A nanobody against CutA1, substitution by substitution

The starting design was a nanobody set against the bacterial divalent ion tolerance protein CutA1, with CDR1 and CDR2 lying mainly on helices and CDR3 reaching across a loop onto neighboring strands. All structures and binding effects described here were predicted by computation, and none is an experimental result.

Target sequence: MTPYIQVVTTVADRTVAERLAAHLLEQRLAACVQITPCTSWYRWQGAIEQGEEMVCTVKSRRDLFPELCRAVRALHPYEVPEILASPVVDGGESYLHWLEQELRPAKED

Starting nanobody: EVQLVESGGGLVQPGGSLRLSCAASGFAFTTFGMHWVRQAPGKGLEWIGRIDVSGKTDYAPSLKSLVTISRDNSKNTLYLQMNSLRAEDTATYYCVREIQIRKQYELGHWGQGTTVTVSS

Predicted starting complex, target first:
């Protein structure tokens, strides 16, 4: 089990996804943000709906999640945004080292 | 707290032009679609148009040639340009931030409105 997480959030517009990515990277709350188009199927007002969305997959660290979640909520236009963190069980050593270098330093008391 | 403050209303003569402004604060203006809606005295609400986050606009068909919606994200400000004004354009004009539920949207937060009176 590594200290790292992948966080998924989904938005309707590529412009919003790009603004989210830029902000998270500028704040070093993310080392990388991948933006992927998708077709979503979901329930809405008693019916099944579908629509095109953009999935943002954020590479970050567990201790940063409270601040990461706040940053996403501040920019996210959805009333109930998807923000889900999954643990990175294992990863390539050099990639995980790079993640650590690009994220905010862990806090010390 | 979300705040939308319209300005630029007033008395104008028929055939005139007017630009309304809406100053936005308390939220990330650049990530929300915005609308203009008006209400003439004693009448229902009339949707004027929408501008999305990329600047793409949609207008009510009857108003399409008479109005232009724009946004300046650096100033957190939404604009409505109105031309060739007529008495029937007399109304209170509202700036509205949409609420998104995935791809769907609804009209969400409303400003206080600014009144435009078109009379000779």
């Amino acid at each position: 089990m590594t200290p790292y997480i992948q966080v998924v959030t989904t938005v309707a517009d590529r412009t919003v996804a790009e603004r989210l990515a830029a902000h998270l990277l500028e704040q070093r709350l993310a080392a990388c943000v991948q933006i992927t188009p998708c077709t979503s199927w979901y329930r809405w007002q008693g019916a099944i709906e579908q629509g095109e969305e953009m999935v943002c997959t954020v590479k970050s660290r567990r201790d940063l999640f409270p601040e990461l979640c706040r940053a996403v909520r501040a920019l996210h236009p959805y009333e109930v945004p998807e923000i889900l963190a999954s643990p990175v069980v294992d990863g390539g050593e050099s990639y995980l080292h790079w993640l650590e270098q690009e994220l905010r330093p862990a806090k010390e008391d | 707290e979300v705040q939308l403050v319209e300005s630029g209303g007033g008395l104008v003569q028929p055939g005139g032009s007017l630009r309304l402004s809406c100053a936005a604060s308390g939220f990330a203006f650049t990530t929300f679609g915005m609308h203009w809606v008006r209400q003439a005295p004693g009448k229902g609400l009339e949707w004027i148009g929408r501008i999305d986050v990329s600047g793409k606009t949609d207008y009510a068909p009857s108003l399409k040639s008479l109005v232009t919606i724009s946004r300046d994200n650096s100033k957190n400000t939404l604009y409505l340009q109105m031309n060739s004004l007529r008495a029937e354009d007399t109304a209170t004009y509202y700036c509205v931030r949409e609420i998104q539920i995935r791809k769907q949207y609804e009209l969400g937060h409303w400003g206080q409105g600014t009144t435009v009176t078109v009379s000779s």

Residues are numbered sequentially along each chain, not by an antibody scheme. In the binder's CDR1, A28, T30, T31 and F32 together covered target V16, R19, L75 and P77. In CDR2, V53 rested on target D13, T15 and V16. CDR3, from I99 to Q104, ran along the target's P77 to E79 loop and over the strands bearing Y42, W44 and E53. Each mutant was compared with the working design, the best one up to that point.

The first mutant combined T31F and I99R. Binder T31 had touched target V16 and L75, with a hydrogen bond to the L75 backbone, and binder I99 had lain against target E79. When modeled, the pair appeared to enhance binding. F31 gave up the hydrogen bond but reached target R19 and L20 as well as V16 and L75, while R99 stayed against E79. A ring plausibly filled this largely nonpolar helical patch better, and arginine suited an acidic neighbor, but neither substitution could be credited alone. Both were carried forward.

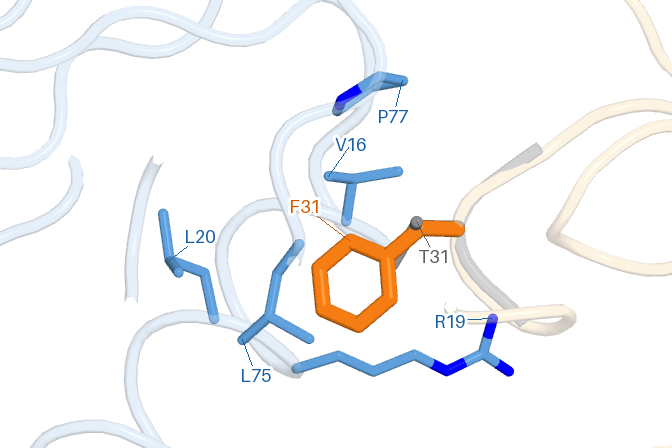
T31F is shown with the old side chain in gray, the new one in orange, and target V16, R19, L20, L75 and P77 in blue. Here and below, any dashes link polar atoms that lie close in one sampled model; the description keeps to bonds found in a majority of the models.

R102G removed a CDR3 side chain that lay against target Y42 and Y78 and formed a salt bridge with E53. Under this substitution, predicted binding was far worse. No reliable pose emerged, so the explanation was only an inference: glycine could supply neither the packing nor the charge.

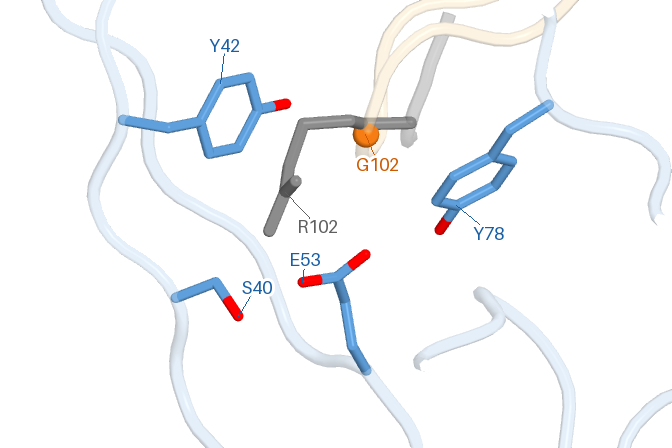
R102G is shown with target S40, Y42, E53 and Y78.

Q104H changed a binder glutamine that hydrogen-bonded to target Y42 and leaned on W44. It was likely an improvement in predicted binding. The histidine made both hydrogen bonds and packing contacts with target W44 and E49, and elsewhere binder S54 gained a hydrogen bond to target T15. A flat ring with polar nitrogens probably suited a site that was both aromatic and acidic. H104 joined the working design.

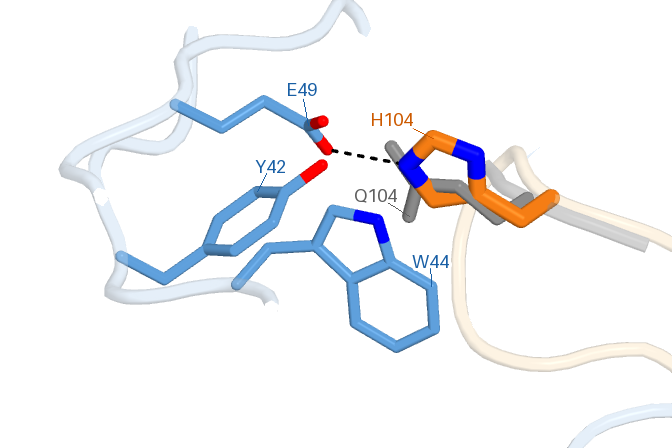
Q104H is shown with target Y42, W44 and E49.

F31G and F32L together replaced two CDR1 rings, the first seated among target V16, R19, L20 and L75 and the second on P77. There was reason to expect much weaker binding. The nanobody could not be placed with confidence. Emptying the helical patch was a plausible cause, though its effect could not be separated from the change at position 32.

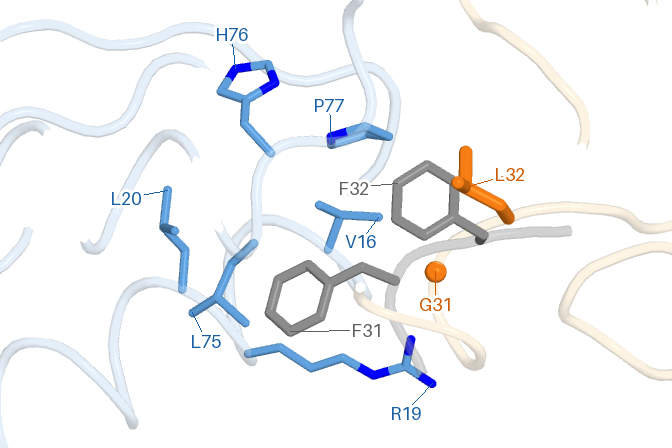
F31G and F32L are shown with target V16, R19, L20, L75, H76 and P77.

The next mutant paired T30S with R102P. Binder T30 touched target R19 and hydrogen-bonded to it through its own backbone, while binder R102 held target Y42, Y78 and E53. Against the working design, the pair was predicted to lose heavily on binding. The model offered no trustworthy arrangement. Proline removed the charge and may have distorted CDR3, and the share due to T30S remained unknown.

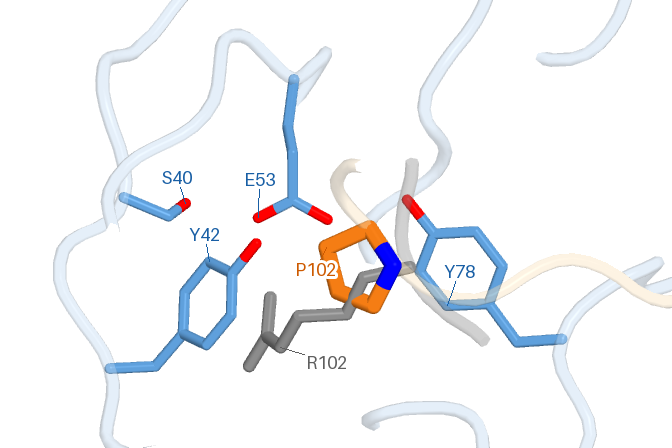
R102P is shown with target S40, Y42, E53 and Y78.

Q100I altered a binder residue that lay on target P77 and Y78 and shared a backbone hydrogen bond with E79. The prediction was for a looser binder than the working design. Isoleucine kept those contacts, but binder R102 came away from target Y78 and binder K103 changed partners. Branching close to the backbone may have shifted the rest of the loop.

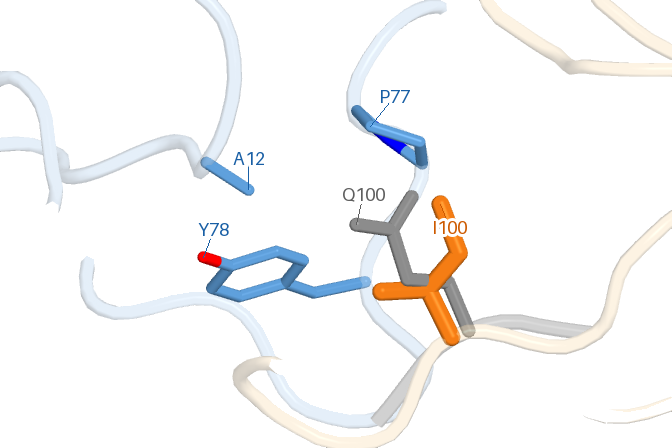
Q100I is shown with target A12, P77 and Y78.

R102E reversed the charge of the binder arginine that sat against target Y42 and Y78 and paired with E53. As modeled, it appeared to impair binding severely. No dependable pose was found. Glutamate would have faced the target's E53 with a like charge, presumably turning attraction into repulsion.

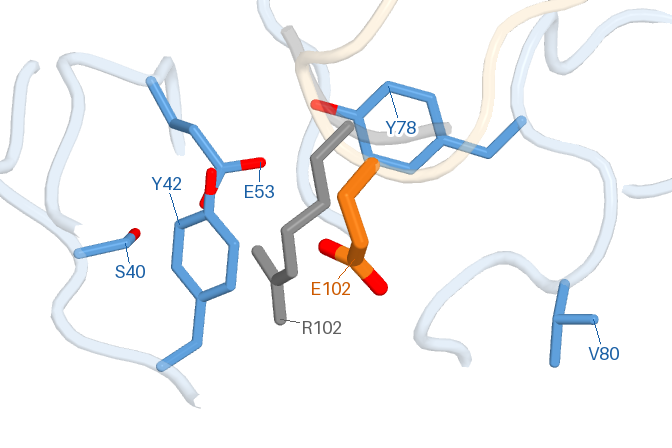
R102E is shown with target S40, Y42, E53, Y78 and V80.

H104K replaced the binder ring that engaged target W44 and E49. With lysine there, computed binding was worse. K104 formed a salt bridge with E49 but lost W44, and binder R99 gained a salt bridge with target E79. The new charge pairs apparently did not repay the loss of the ring's packing and hydrogen bonds.

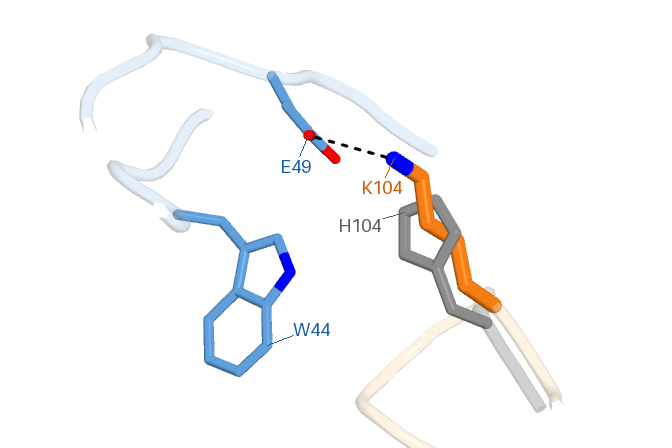
H104K is shown with target W44 and E49.

R102H put a shorter, aromatic side chain where the binder's arginine met target Y42, Y78 and E53. The prediction marked it as a likely setback. Histidine touched Y42, hydrogen-bonded to E53 and reached Y78 through a backbone hydrogen bond, but it made no salt bridge. It seemed a partial substitute, less damaging than glycine or glutamate but short of arginine's reach and charge.

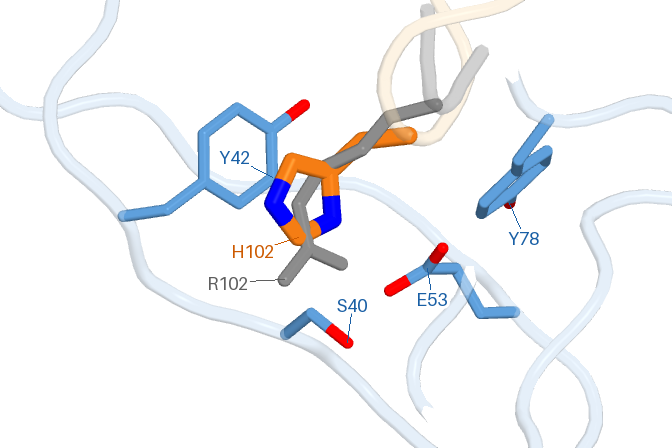
R102H is shown with target S40, Y42, E53 and Y78.

A28F and R102G came together, enlarging a binder alanine that touched target L75 and removing the arginine beside target Y42, Y78 and E53. Binding could be expected to be far weaker. The complex had no convincing pose. Since R102G had done similar damage alone, this mutant said little about phenylalanine at position 28.

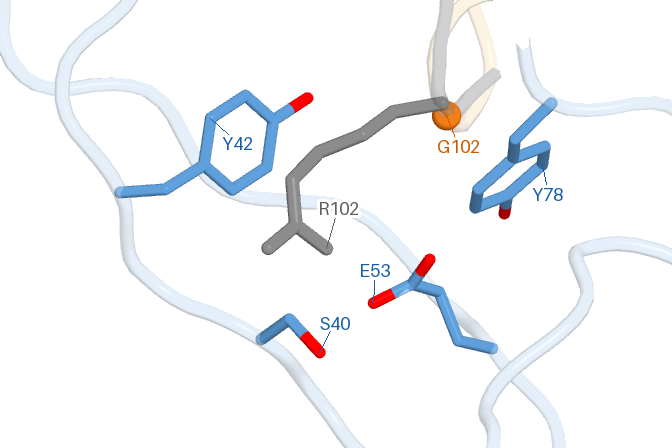
R102G, one substitution of the pair, is shown with target S40, Y42, E53 and Y78.

Q100N shortened the binder glutamine on target P77 and Y78 by one carbon. In the modeled comparison with the working design, it likely lost on binding. Asparagine retained both contacts and the backbone hydrogen bond with target E79, while binder K103 moved its hydrogen bond from the backbone of target Q50 to that of E52. These contacts did not clearly explain the loss.

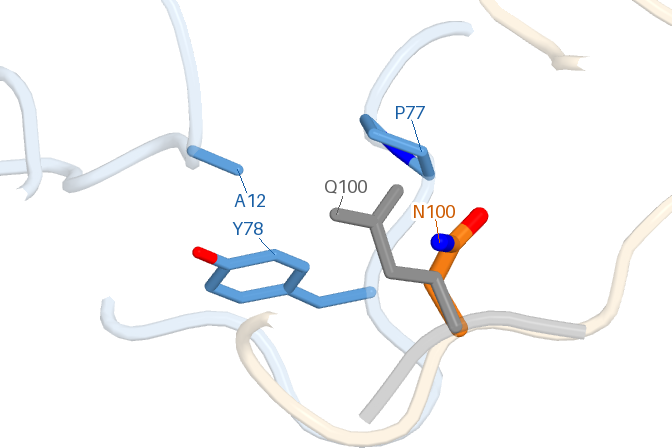
Q100N is shown with target A12, P77 and Y78.

S54T added a methyl group to the CDR2 serine that hydrogen-bonded to target T15. Predicted binding was about on par with the working design. Threonine rested against T15 without the hydrogen bond, perhaps an even trade. Serine was retained.

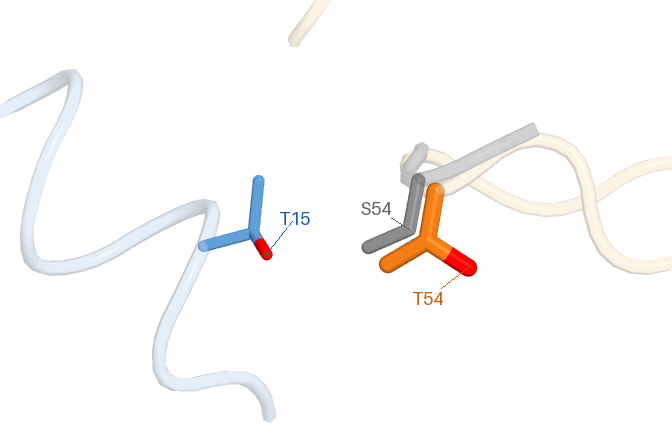
S54T is shown with target T15.

Another mutant combined R102H and K103L. Binder R102 contacted target Y42, Y78 and E53, while binder K103 touched target E49 and hydrogen-bonded to the Q50 backbone. Modeled together, the substitutions appeared to leave binding about unchanged. H102 kept only Y42, and L103 settled among target A12, Y42, G51 and E53. Because R102H alone had been unfavorable, the leucine probably offset its cost. The pair was not adopted.

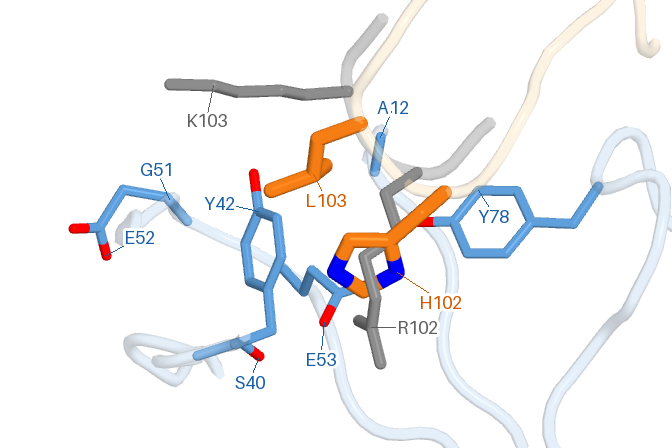
R102H and K103L are shown with target A12, S40, Y42, G51, E52, E53 and Y78.

K103L was then made alone, replacing the binder lysine beside target E49 and Q50 and leaving R102 in place. Under this substitution, predicted binding was better. Leucine again lay among target A12, Y42, G51 and E53. Binder R102 added packing against E53, and binder R99 formed a salt bridge with target E79. Despite the nearby acids, this spot seemed to reward nonpolar bulk more than positive charge. L103 entered the working design.

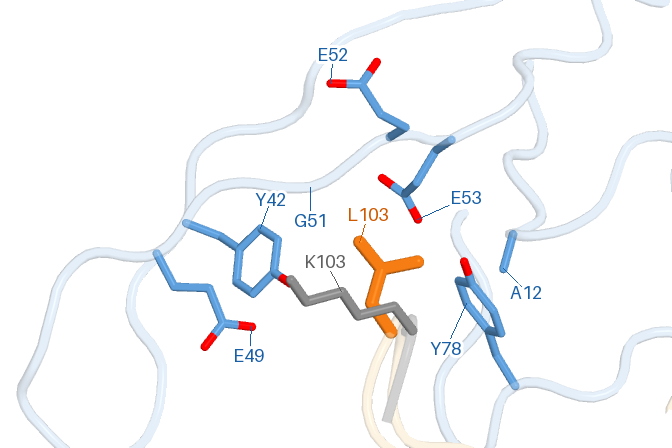
K103L is shown with target A12, Y42, E49, G51, E52, E53 and Y78.

L103P exchanged that leucine, with its contacts to target A12, Y42, G51 and E53, for proline. This was likely a large setback for modeled binding. Proline reached only Y42 and E53. Binder R102 also lost its packing against target E53 and Y78, and binder H104 lost its hydrogen bond to target W44, suggesting that the constrained backbone disturbed both neighbors.

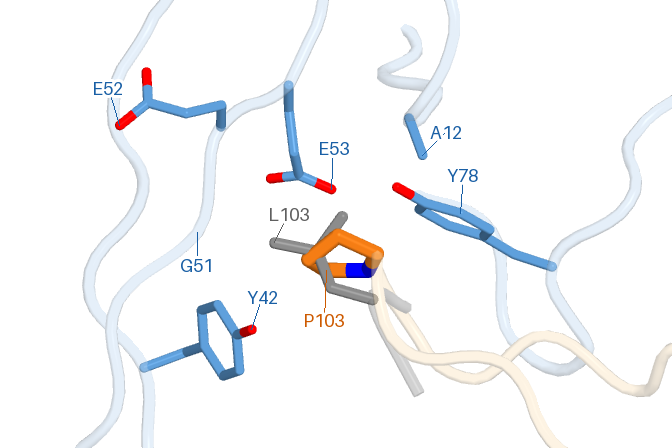
L103P is shown with target A12, Y42, G51, E52, E53 and Y78.

S54H and Q100G changed the binder serine bonded to target T15 and the glutamine lying on target P77 and Y78. There were grounds to expect much weaker binding. H54 turned to target D13, and G100 made backbone hydrogen bonds with P77 and E79 but lost the side-chain packing. Binder A28 and V53 also shed contacts with the target's helices. Either substitution, or both, could have been responsible.

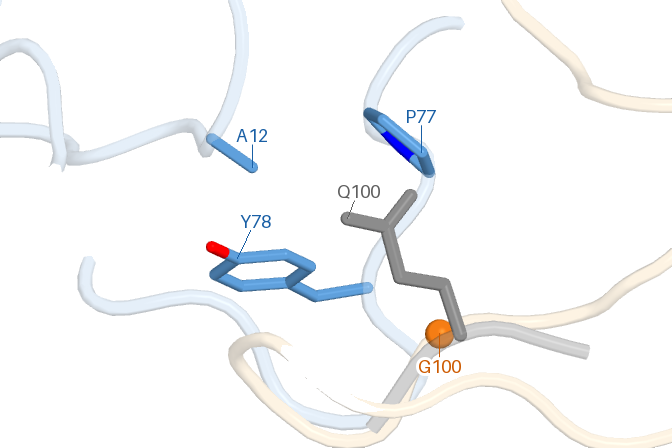
Q100G is shown with target A12, P77 and Y78.

V53D placed an acid where the binder's valine rested on target D13, T15 and V16, with its backbone bonded to R19. Against the working design, it was predicted to lose by a wide margin. Aspartate gained a salt bridge with R19 and a hydrogen bond to T15, but it sat close to the negative D13, and binder S54 lost its own bond to T15. Repulsion and the cost of burying a charge probably outweighed the gains.

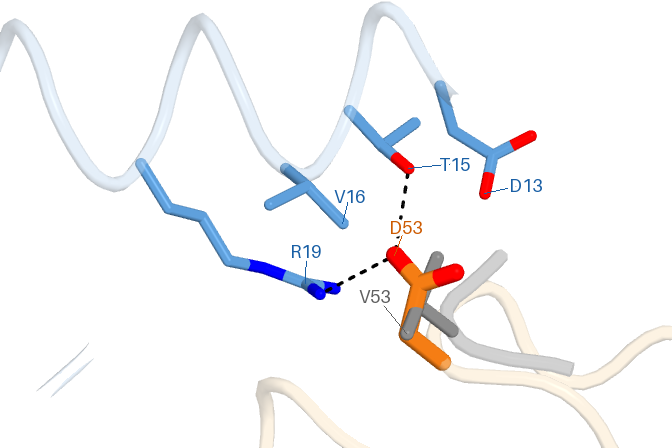
V53D is shown with target D13, T15, V16 and R19.

The best design of the series carried T31F, I99R, K103L and Q104H. Its predicted binding was far better than that of the start, and its interface was modeled with moderate confidence.

Final nanobody: EVQLVESGGGLVQPGGSLRLSCAASGFAFTFFGMHWVRQAPGKGLEWIGRIDVSGKTDYAPSLKSLVTISRDNSKNTLYLQMNSLRAEDTATYYCVRERQIRLHYELGHWGQGTTVTVSS

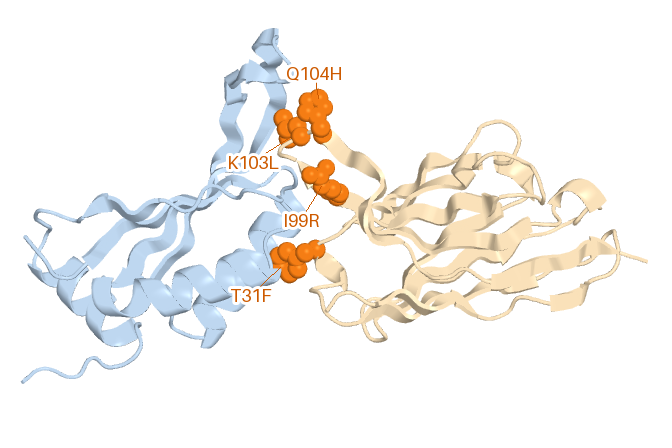
The whole final complex is shown with the target in pale blue, the binder in pale orange, and the side chains that differ from the start as orange spheres.

The predictions favored a binder anchored by CDR3 on the target's strands. Position 102 did best with arginine, which could lie against target Y42 and Y78 while pairing with E53. Position 103 preferred a nonpolar leucine among target A12, Y42, G51 and E53, and position 104 a polar ring against W44 and E49. Glutamine at 100 suited target P77 and Y78 better than a shorter or branched side chain. An aromatic residue at 31 on the helical patch and arginine at 99 beside target E79 were favored as a pair. In CDR2, a small nonpolar valine suited position 53, and position 54 accepted serine or threonine.

The predictions went against acids at binder positions 53 and 102, where the target already carried negative charge, and against every mutant that put glycine or proline at a contact position. They also gave no support to trading a well-packed side chain for a new salt bridge.